Client: The target is a DUF6984 domain-containing protein from Bacteroidota: MAERREVREEELVLVKHLIQLGGENPSDFELPMMVDDYENAVMGSINFTEPEKSPYKGDIVQVVYRDVDRVPVVITLTKNENNEILDMDFWKKDFSKLQQYPKPEDVQIFNNNGLV

My starting nanobody, numbered sequentially along the chain, is: QVQLVESGGGLVQPGGSLRLSCAASGFPISRRALGWFRQDPGKEREFVAALNAPLDSTAYADSVKGRFTISRDNAKNTLYLQMNNPKPEDTAVYYCARLFTSDPETIGDYSAYWGQGTQVTVSS

Co-folded model of the target and the binder:
Amino acid sequence: MAERREVREEELVLVKHLIQLGGENPSDFELPMMVDDYENAVMGSINFTEPEKSPYKGDIVQVVYRDVDRVPVVITLTKNENNEILDMDFWKKDFSKLQQYPKPEDVQIFNNNGLV
Amino acid sequence: QVQLVESGGGLVQPGGSLRLSCAASGFPISRRALGWFRQDPGKEREFVAALNAPLDSTAYADSVKGRFTISRDNAKNTLYLQMNNPKPEDTAVYYCARLFTSDPETIGDYSAYWGQGTQVTVSS
Repeated sequence: MAERREVREEELVLVKHLIQLGGENPSDFELPMMVDDYENAVMGSINFTEPEKSPYKGDIVQVVYRDVDRVPVVITLTKNENNEILDMDFWKKDFSKLQQYPKPEDVQIFNNNGLV
Repeated sequence: QVQLVESGGGLVQPGGSLRLSCAASGFPISRRALGWFRQDPGKEREFVAALNAPLDSTAYADSVKGRFTISRDNAKNTLYLQMNNPKPEDTAVYYCARLFTSDPETIGDYSAYWGQGTQVTVSS
């Protein structure tokens, strides 16, 4: 089990923005102040609620942005069966390290099974 | 409710081929990063291959590059590992996993969605 740390302001700002993009209200969620960054999470992924306490239910929203090296990054915000935020999962196309954390204005909804 | 079930393992001769399957339920594989790992008894799990399904990109361990191919069938919600030209050192139990760490070479505790694995034995 990886050690939890204090959530960063930029992470709180982003997750609240993603909740809104997913059509939900950020004030309906209690966001923990301590997160798990997966110890070796070089792309930015964090966990808000331990998955073993309540299992994954579904995605709130999936978004995409381009890192400063022009490589796309997909971000998925998820919730558990208790309707708590579970994790915010980052996957960069080339599997390299995230170079710059996104601002809310940098992301757009990633709508799809086939690329846009 | 997330479940991953590996199948397709067995005995294969060097230079042959074998395709492993990972049937997923409880989430759409098209929206997540997934990977294949392998383990010898008494050793740590070793990364084999990863697929960033939304962005349709892959990564491989150096030991399998050019021989193994990760792929998927979104309609069947199934991940595959095509093992061409296997070697005796590829003998292991193979696992698929939904990835929770950003580094494909490292698996965090949140890889709790491991299946039971499928044994691959490459005869000498």

How does it sit?

Consultant: CDR1 meets target Q62, D89 and W91. CDR2 covers target P72 to V74, K93, F95 and F110, while CDR3 reaches target Y38, S45, W91 and F95. All structures and outcomes here are computed predictions, untested by experiment. Each step is compared with the baseline, the best design so far.

Client: Binder P54 rests on target V74 and F110, and binder Y110 on target Y38 and P51. Would the swaps P54R/Y110L compromise the hold?

Consultant: Yes, severely, the prediction says. No reliable pose emerges, so contacts cannot explain it, though arginine seems ill suited to that nonpolar patch.

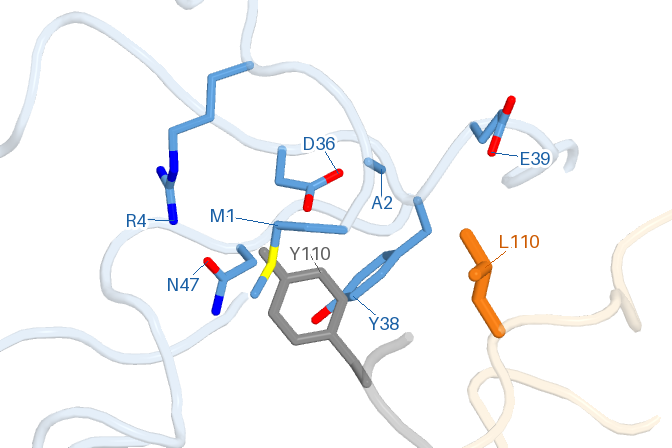
Y110L overlaid on the baseline pose near target Y38 and E39, with old side chains gray, new ones orange and target residues blue. Dashes in these pictures mark polar contacts in a single prediction; the description keeps to bonds found in a majority of the models.

Client: Binder S57 hydrogen-bonds to target K93's backbone; binder D109 has no steady partner. Does S57D/D109E bind more tightly?

Consultant: No, far less tightly in the model. D57 forms a salt bridge with target K93 but loses the backbone bond, perhaps a poor trade. E109 remains unengaged.

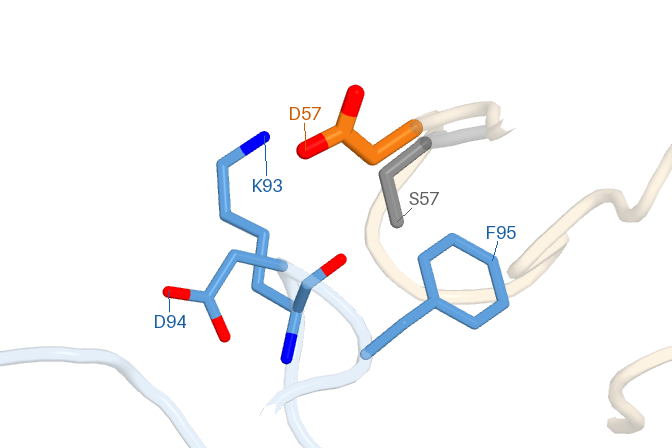
S57D beside target K93, D94 and F95.

Client: Binder R31 contacts target Q62, and binder N52 touches target F95 and bonds to the W91 and K92 backbone. Is R31Y/N52Y an improvement or a regression?

Consultant: A large predicted regression. Y31 only grazes target Q62. Y52 lies against target V74 and W91, while binder P54 loses V74, suggesting the ring crowds its own loop.

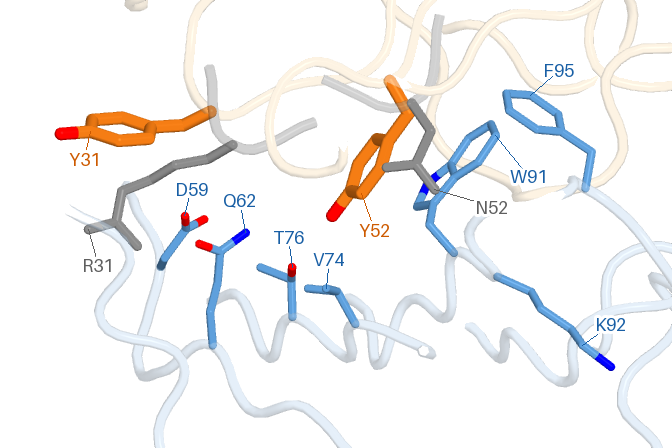
N52Y and R31Y with target Q62, V74 and W91.

Client: Would N52W/Y110M, replacing those same backbone bonds and the tyrosine on target Y38 and P51, loosen the grip?

Consultant: Yes, the expected loss is large. W52 spreads across target V74, W91 to K93 and F95, but binder P54 and L55 both leave V74, again suggesting crowding. M110 finds no steady partner.

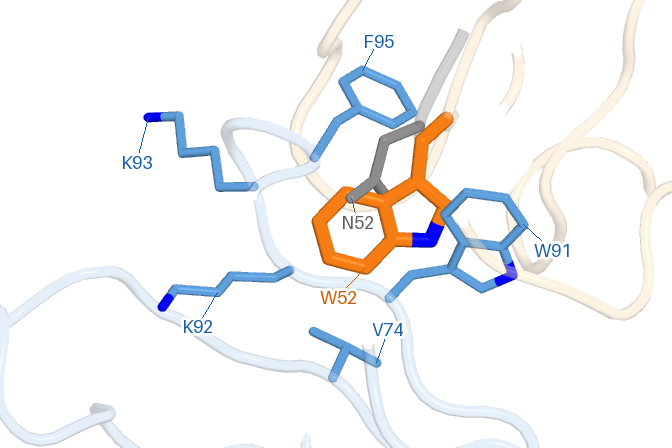
N52W among target V74, W91, K93 and F95.

Client: Binder P28 has no stable contact, whereas S57 holds target K93. Does P28I/S57L bind more tightly?

Consultant: No, predicted binding is far weaker, without a trustworthy pose to show why. Leucine cannot make serine's side-chain hydrogen bond, but either swap could be responsible.

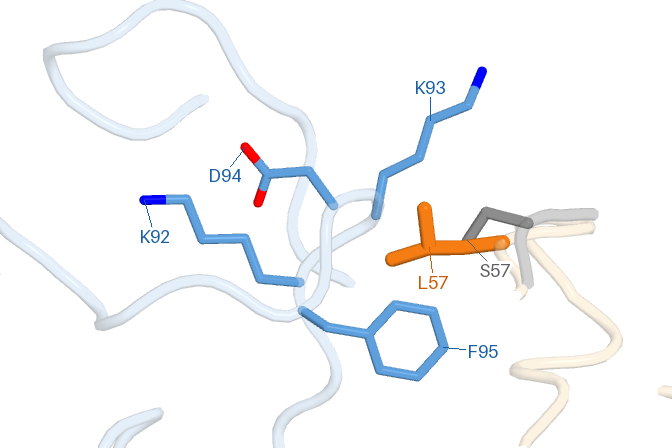
S57L overlaid on the baseline pose near target K93 and F95.

Client: In CDR3, F100 leans on target Y38 and D103 brushes target N40. Is F100L/D103N an improvement or a regression?

Consultant: A predicted improvement, and the new baseline. L100 lightly touches target Y38, S45, D87 and D89, and N103 settles against target V42. Shedding bulk or negative charge may help the loop fit this acidic target.

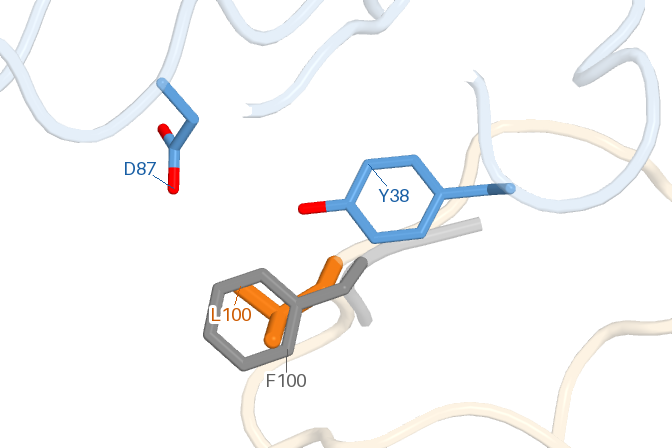
F100L beside target Y38 and D87.

Client: Binder T101 skims target Y38, A41 and W91, and binder P104 skims target V42 and F95. Would T101G/P104L compromise the hold?

Consultant: Unlikely; the modelled hold tightens, so both swaps join the baseline. L104 nestles against target W91 and F95, G101 lies near target S45 and D89 to W91, and binder R32 gains target T76. Glycine may make room while leucine covers the aromatic rings, but their shares are unknown.

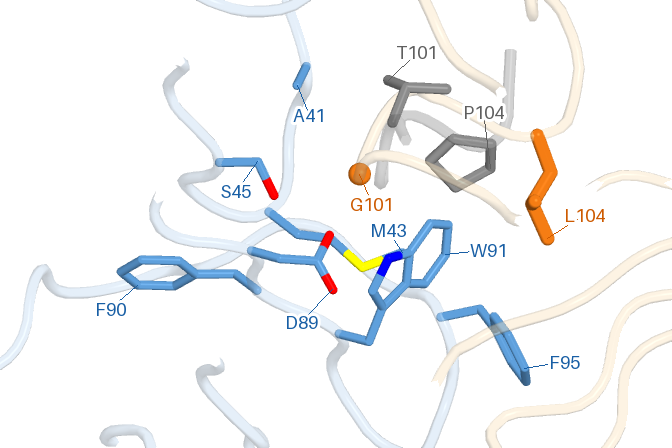
T101G and P104L with target S45, D89, W91 and F95.

Client: Binder S57 still bonds to target K93, and L100 now rests on target Y38. Does S57T/L100F bind more tightly?

Consultant: No, less tightly as computed. T57 keeps the bond and F100 contacts target Y38 and D89, but binder L55 loses target V73. Either added bulk might shift the loops.

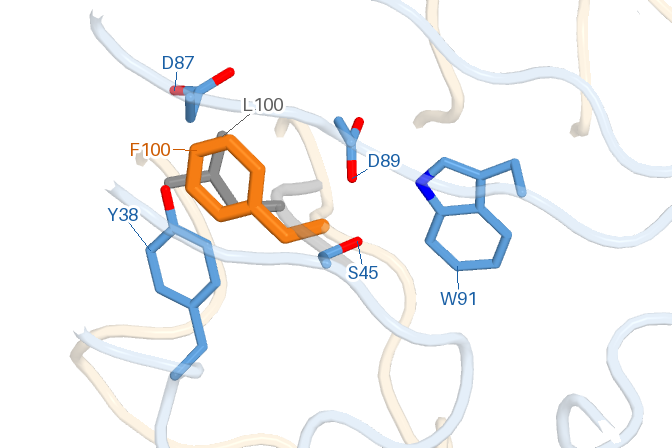
L100F near target Y38, D87 and D89.

Client: Binder D109 grazes target E39, and binder Y113 grazes target P51, Y56 and L86. Is D109T/Y113R an improvement or a regression?

Consultant: A predicted regression. T109's backbone bonds to target E39, and R113 brushes target Y38 and P51. Meanwhile binder V2 loses target Y56, and binder R32 loses target T76 and a salt bridge to D59, which may outweigh the gain.

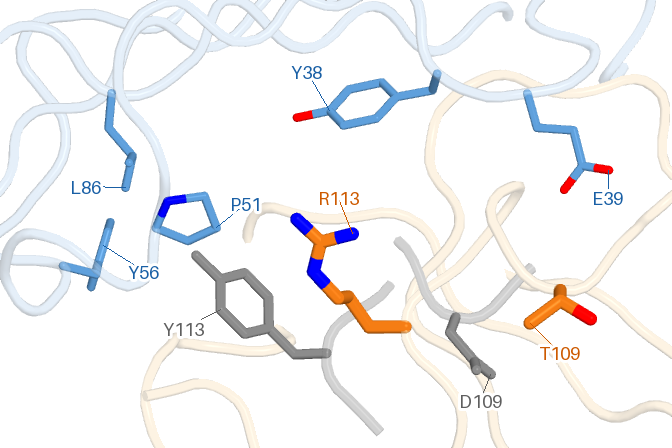
Y113R and D109T with target Y38, E39, P51 and Y56.

Client: Binder A33 sits against target W91, and binder A59 against target F95. Would A33Y/A59I weaken the hold?

Consultant: Yes, according to the model. Both keep their partners, and Y33 hydrogen-bonds to target T76. However, binder R32 loses T76, so the tyrosine may simply displace a neighbor.

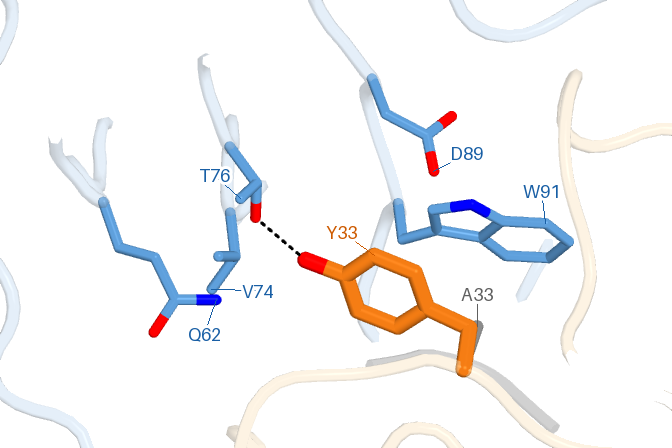
A33Y near target T76, D89 and W91.

Client: Does A33V/D56G bind more tightly? It changes that alanine on target W91 and an aspartate without steady contacts.

Consultant: No, about as tightly in the prediction. V33 keeps target W91 and G56 stays unengaged. Binder N52's bond to W91 disappears without evident cost. The baseline stands.

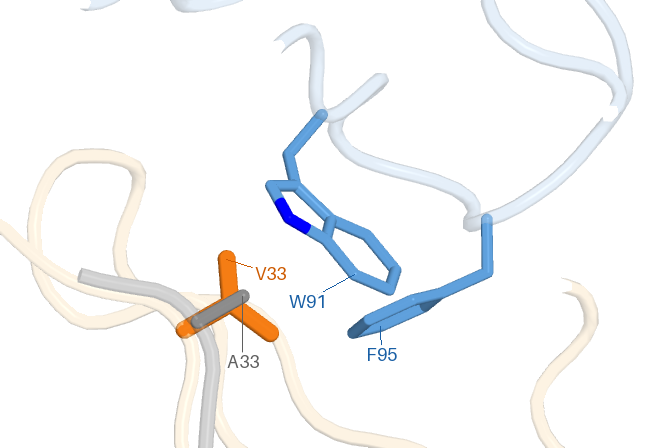
A33V beside target W91 and F95.

Client: Binder R31 now pairs with target D59 and contacts Q62, while A33 touches target W91. Is R31T/A33V an improvement or a regression?

Consultant: Neither; computed binding is on par. V33 stays on target W91. T31 keeps the backbone bond to target Q62 but loses the salt bridge, which therefore seems dispensable.

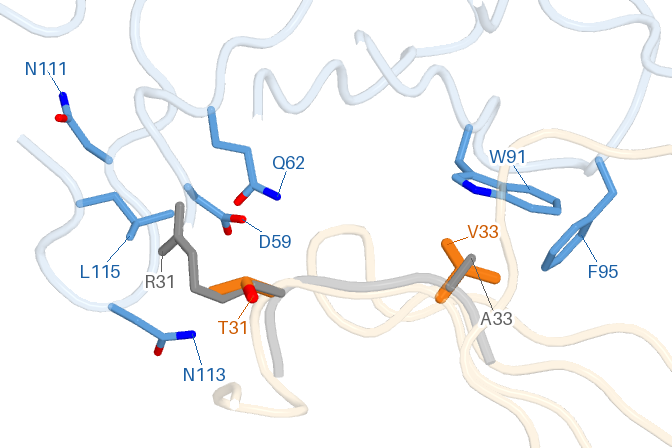
R31T and A33V with target D59, Q62 and W91.

Client: Binder P54 covers target V74 and F110, and binder L99 touches target W91. Would P54V/L99V compromise the hold?

Consultant: Yes, with a large predicted loss. Both valines keep those partners, yet binder R32, L55 and R98 lose target T76, V73 and Y56 respectively. Proline's rigidity or leucine's reach may help seat the loops.

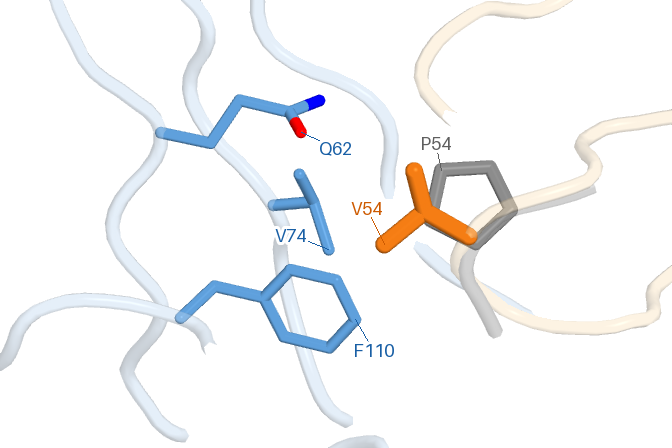
P54V near target V74 and F110.

Client: Binder T106 has no steady partner, and A33 meets target W91. Does A33V/T106G bind more tightly?

Consultant: No, the expected strength is about equal. V33 again retains target W91, and G106 merely grazes target N40, apparently adding little.

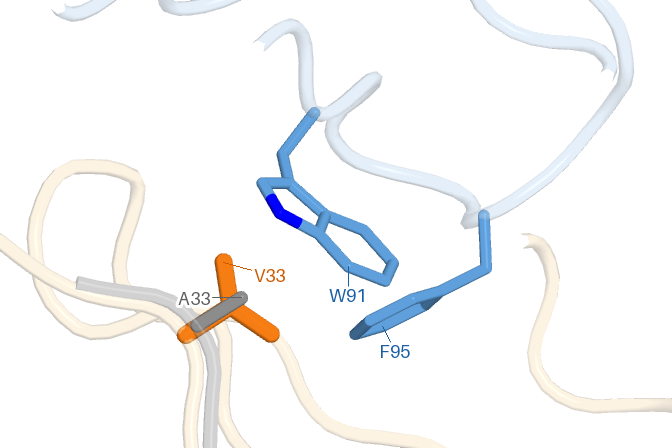
A33V with target W91 and F95.

Client: Binder G108 brushes target E39, while P54 lies on target V74 and F110. Is P54I/G108T an improvement or a regression?

Consultant: A modelled regression. I54 keeps both partners, T108 has none, and binder L55 again loses target V73. This fits proline shaping CDR2, although G108T may contribute.

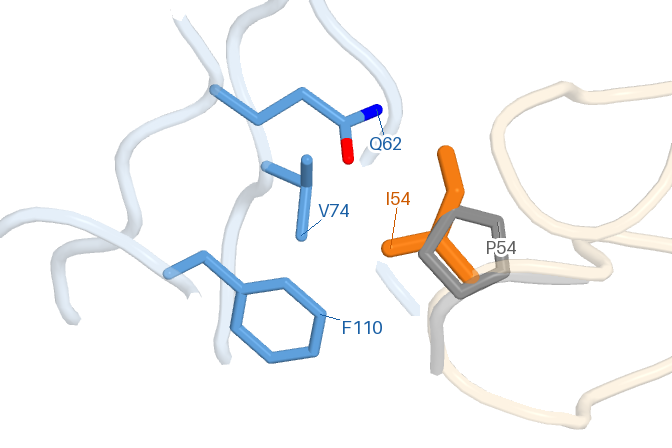
P54I beside target V74 and F110.

Client: Binder T58 skims target F95, and binder S102 skims target Y38, A41 and W91. Would T58I/S102N loosen the grip?

Consultant: Unlikely; the predicted hold stays about the same. I58 remains peripheral. N102 hydrogen-bonds to target S45 and the V42, M43 and F90 backbone, but binder L104 loses target F95. That loss, or the cost of stripping water from polar groups, may cancel the gain.

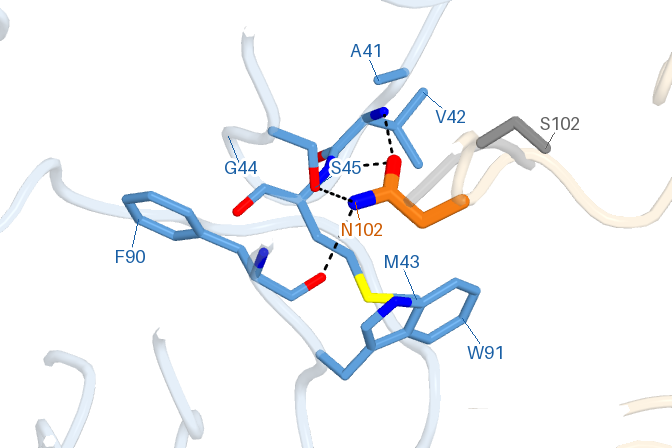
S102N among target V42, M43, S45 and F90.

Client: Binder N52 bonds to target W91 and touches F95; binder L100 contacts target Y38. Does N52I/L100H bind more tightly?

Consultant: No, just about as tightly in the model, so neither is kept. H100 retains target Y38, and I52 fits against target W91, K93 and F95. Modest size may matter more at binder position 52 than hydrogen bonding.

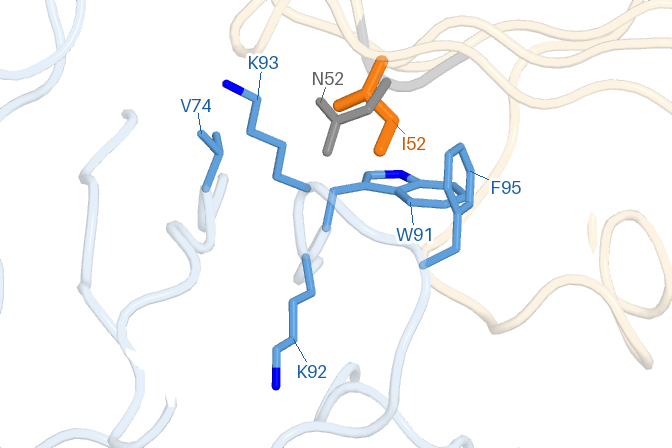
N52I with target W91, K93 and F95.

Client: Binder G26 grazes target Y56, and binder F27 rests against it. Is G26N/F27L an improvement or a regression?

Consultant: A predicted regression. Both contacts persist, but binder R98 leaves Y56 for salt bridges with target D87 and D89. Perhaps the glycine or aromatic ring organizes this edge better.

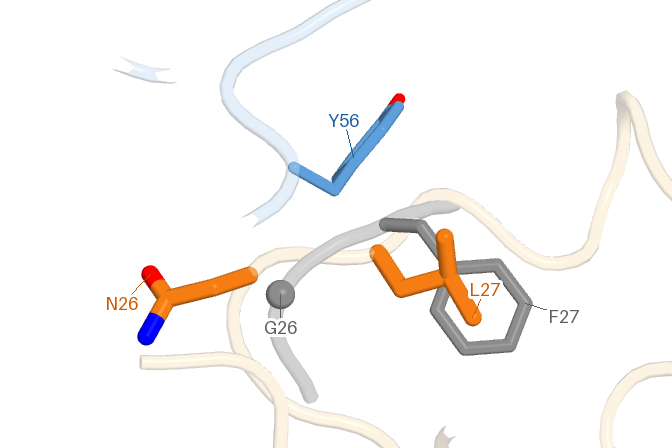
F27L and G26N beside target Y56.

Client: Binder L55 spans target P72 to V74, K93 and F110. Binder Y110 now touches target E39 and bonds to M1's backbone. Would L55V/Y110L compromise the hold?

Consultant: Yes, the prediction is weaker. V55 retains only target K93 and F110, and L110 has no steady contact. Both side chains are probably too short.

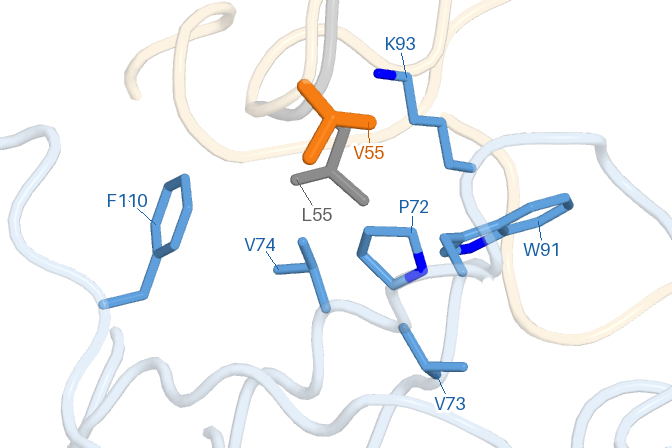
L55V near target P72, V73, V74, K93 and F110.

Client: Which design comes out best, and what does this target want?

Consultant: The best predicted binder carries F100L/T101G/D103N/P104L and has a confidently modelled interface: QVQLVESGGGLVQPGGSLRLSCAASGFPISRRALGWFRQDPGKEREFVAALNAPLDSTAYADSVKGRFTISRDNAKNTLYLQMNNPKPEDTAVYYCARLLGSNLETIGDYSAYWGQGTQVTVSS

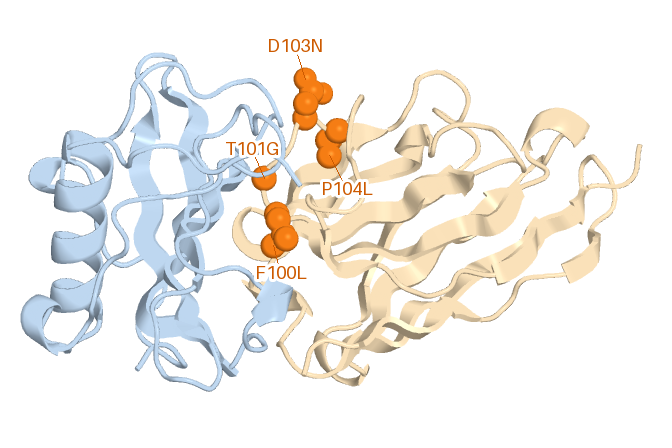
The final complex, target pale blue and binder pale orange, with side chains changed from the start as orange spheres.

Consultant: Swaps came in pairs, so individual preferences are inferences. The predictions favor nonpolar cover for target W91 and F95, supplied by binder L99 and L104 and a small residue at 33, either alanine or valine. Nearby in CDR3, they favor L100, G101 and neutral N103.

In CDR2, they favor rigid P54 and long L55 over target V74 and F110, with small, polar S57 at target K93's backbone. Binder R32 supplies positive charge for target D59 and D89, while aromatic binder F27 and Y110 meet target Y56 and E39 respectively.

They argue against large rings at binder position 52, replacing binder P54 or S57, and shortening binder L55 or Y110. Extra salt bridges and hydrogen bonds bring no predicted benefit here when existing contacts give way.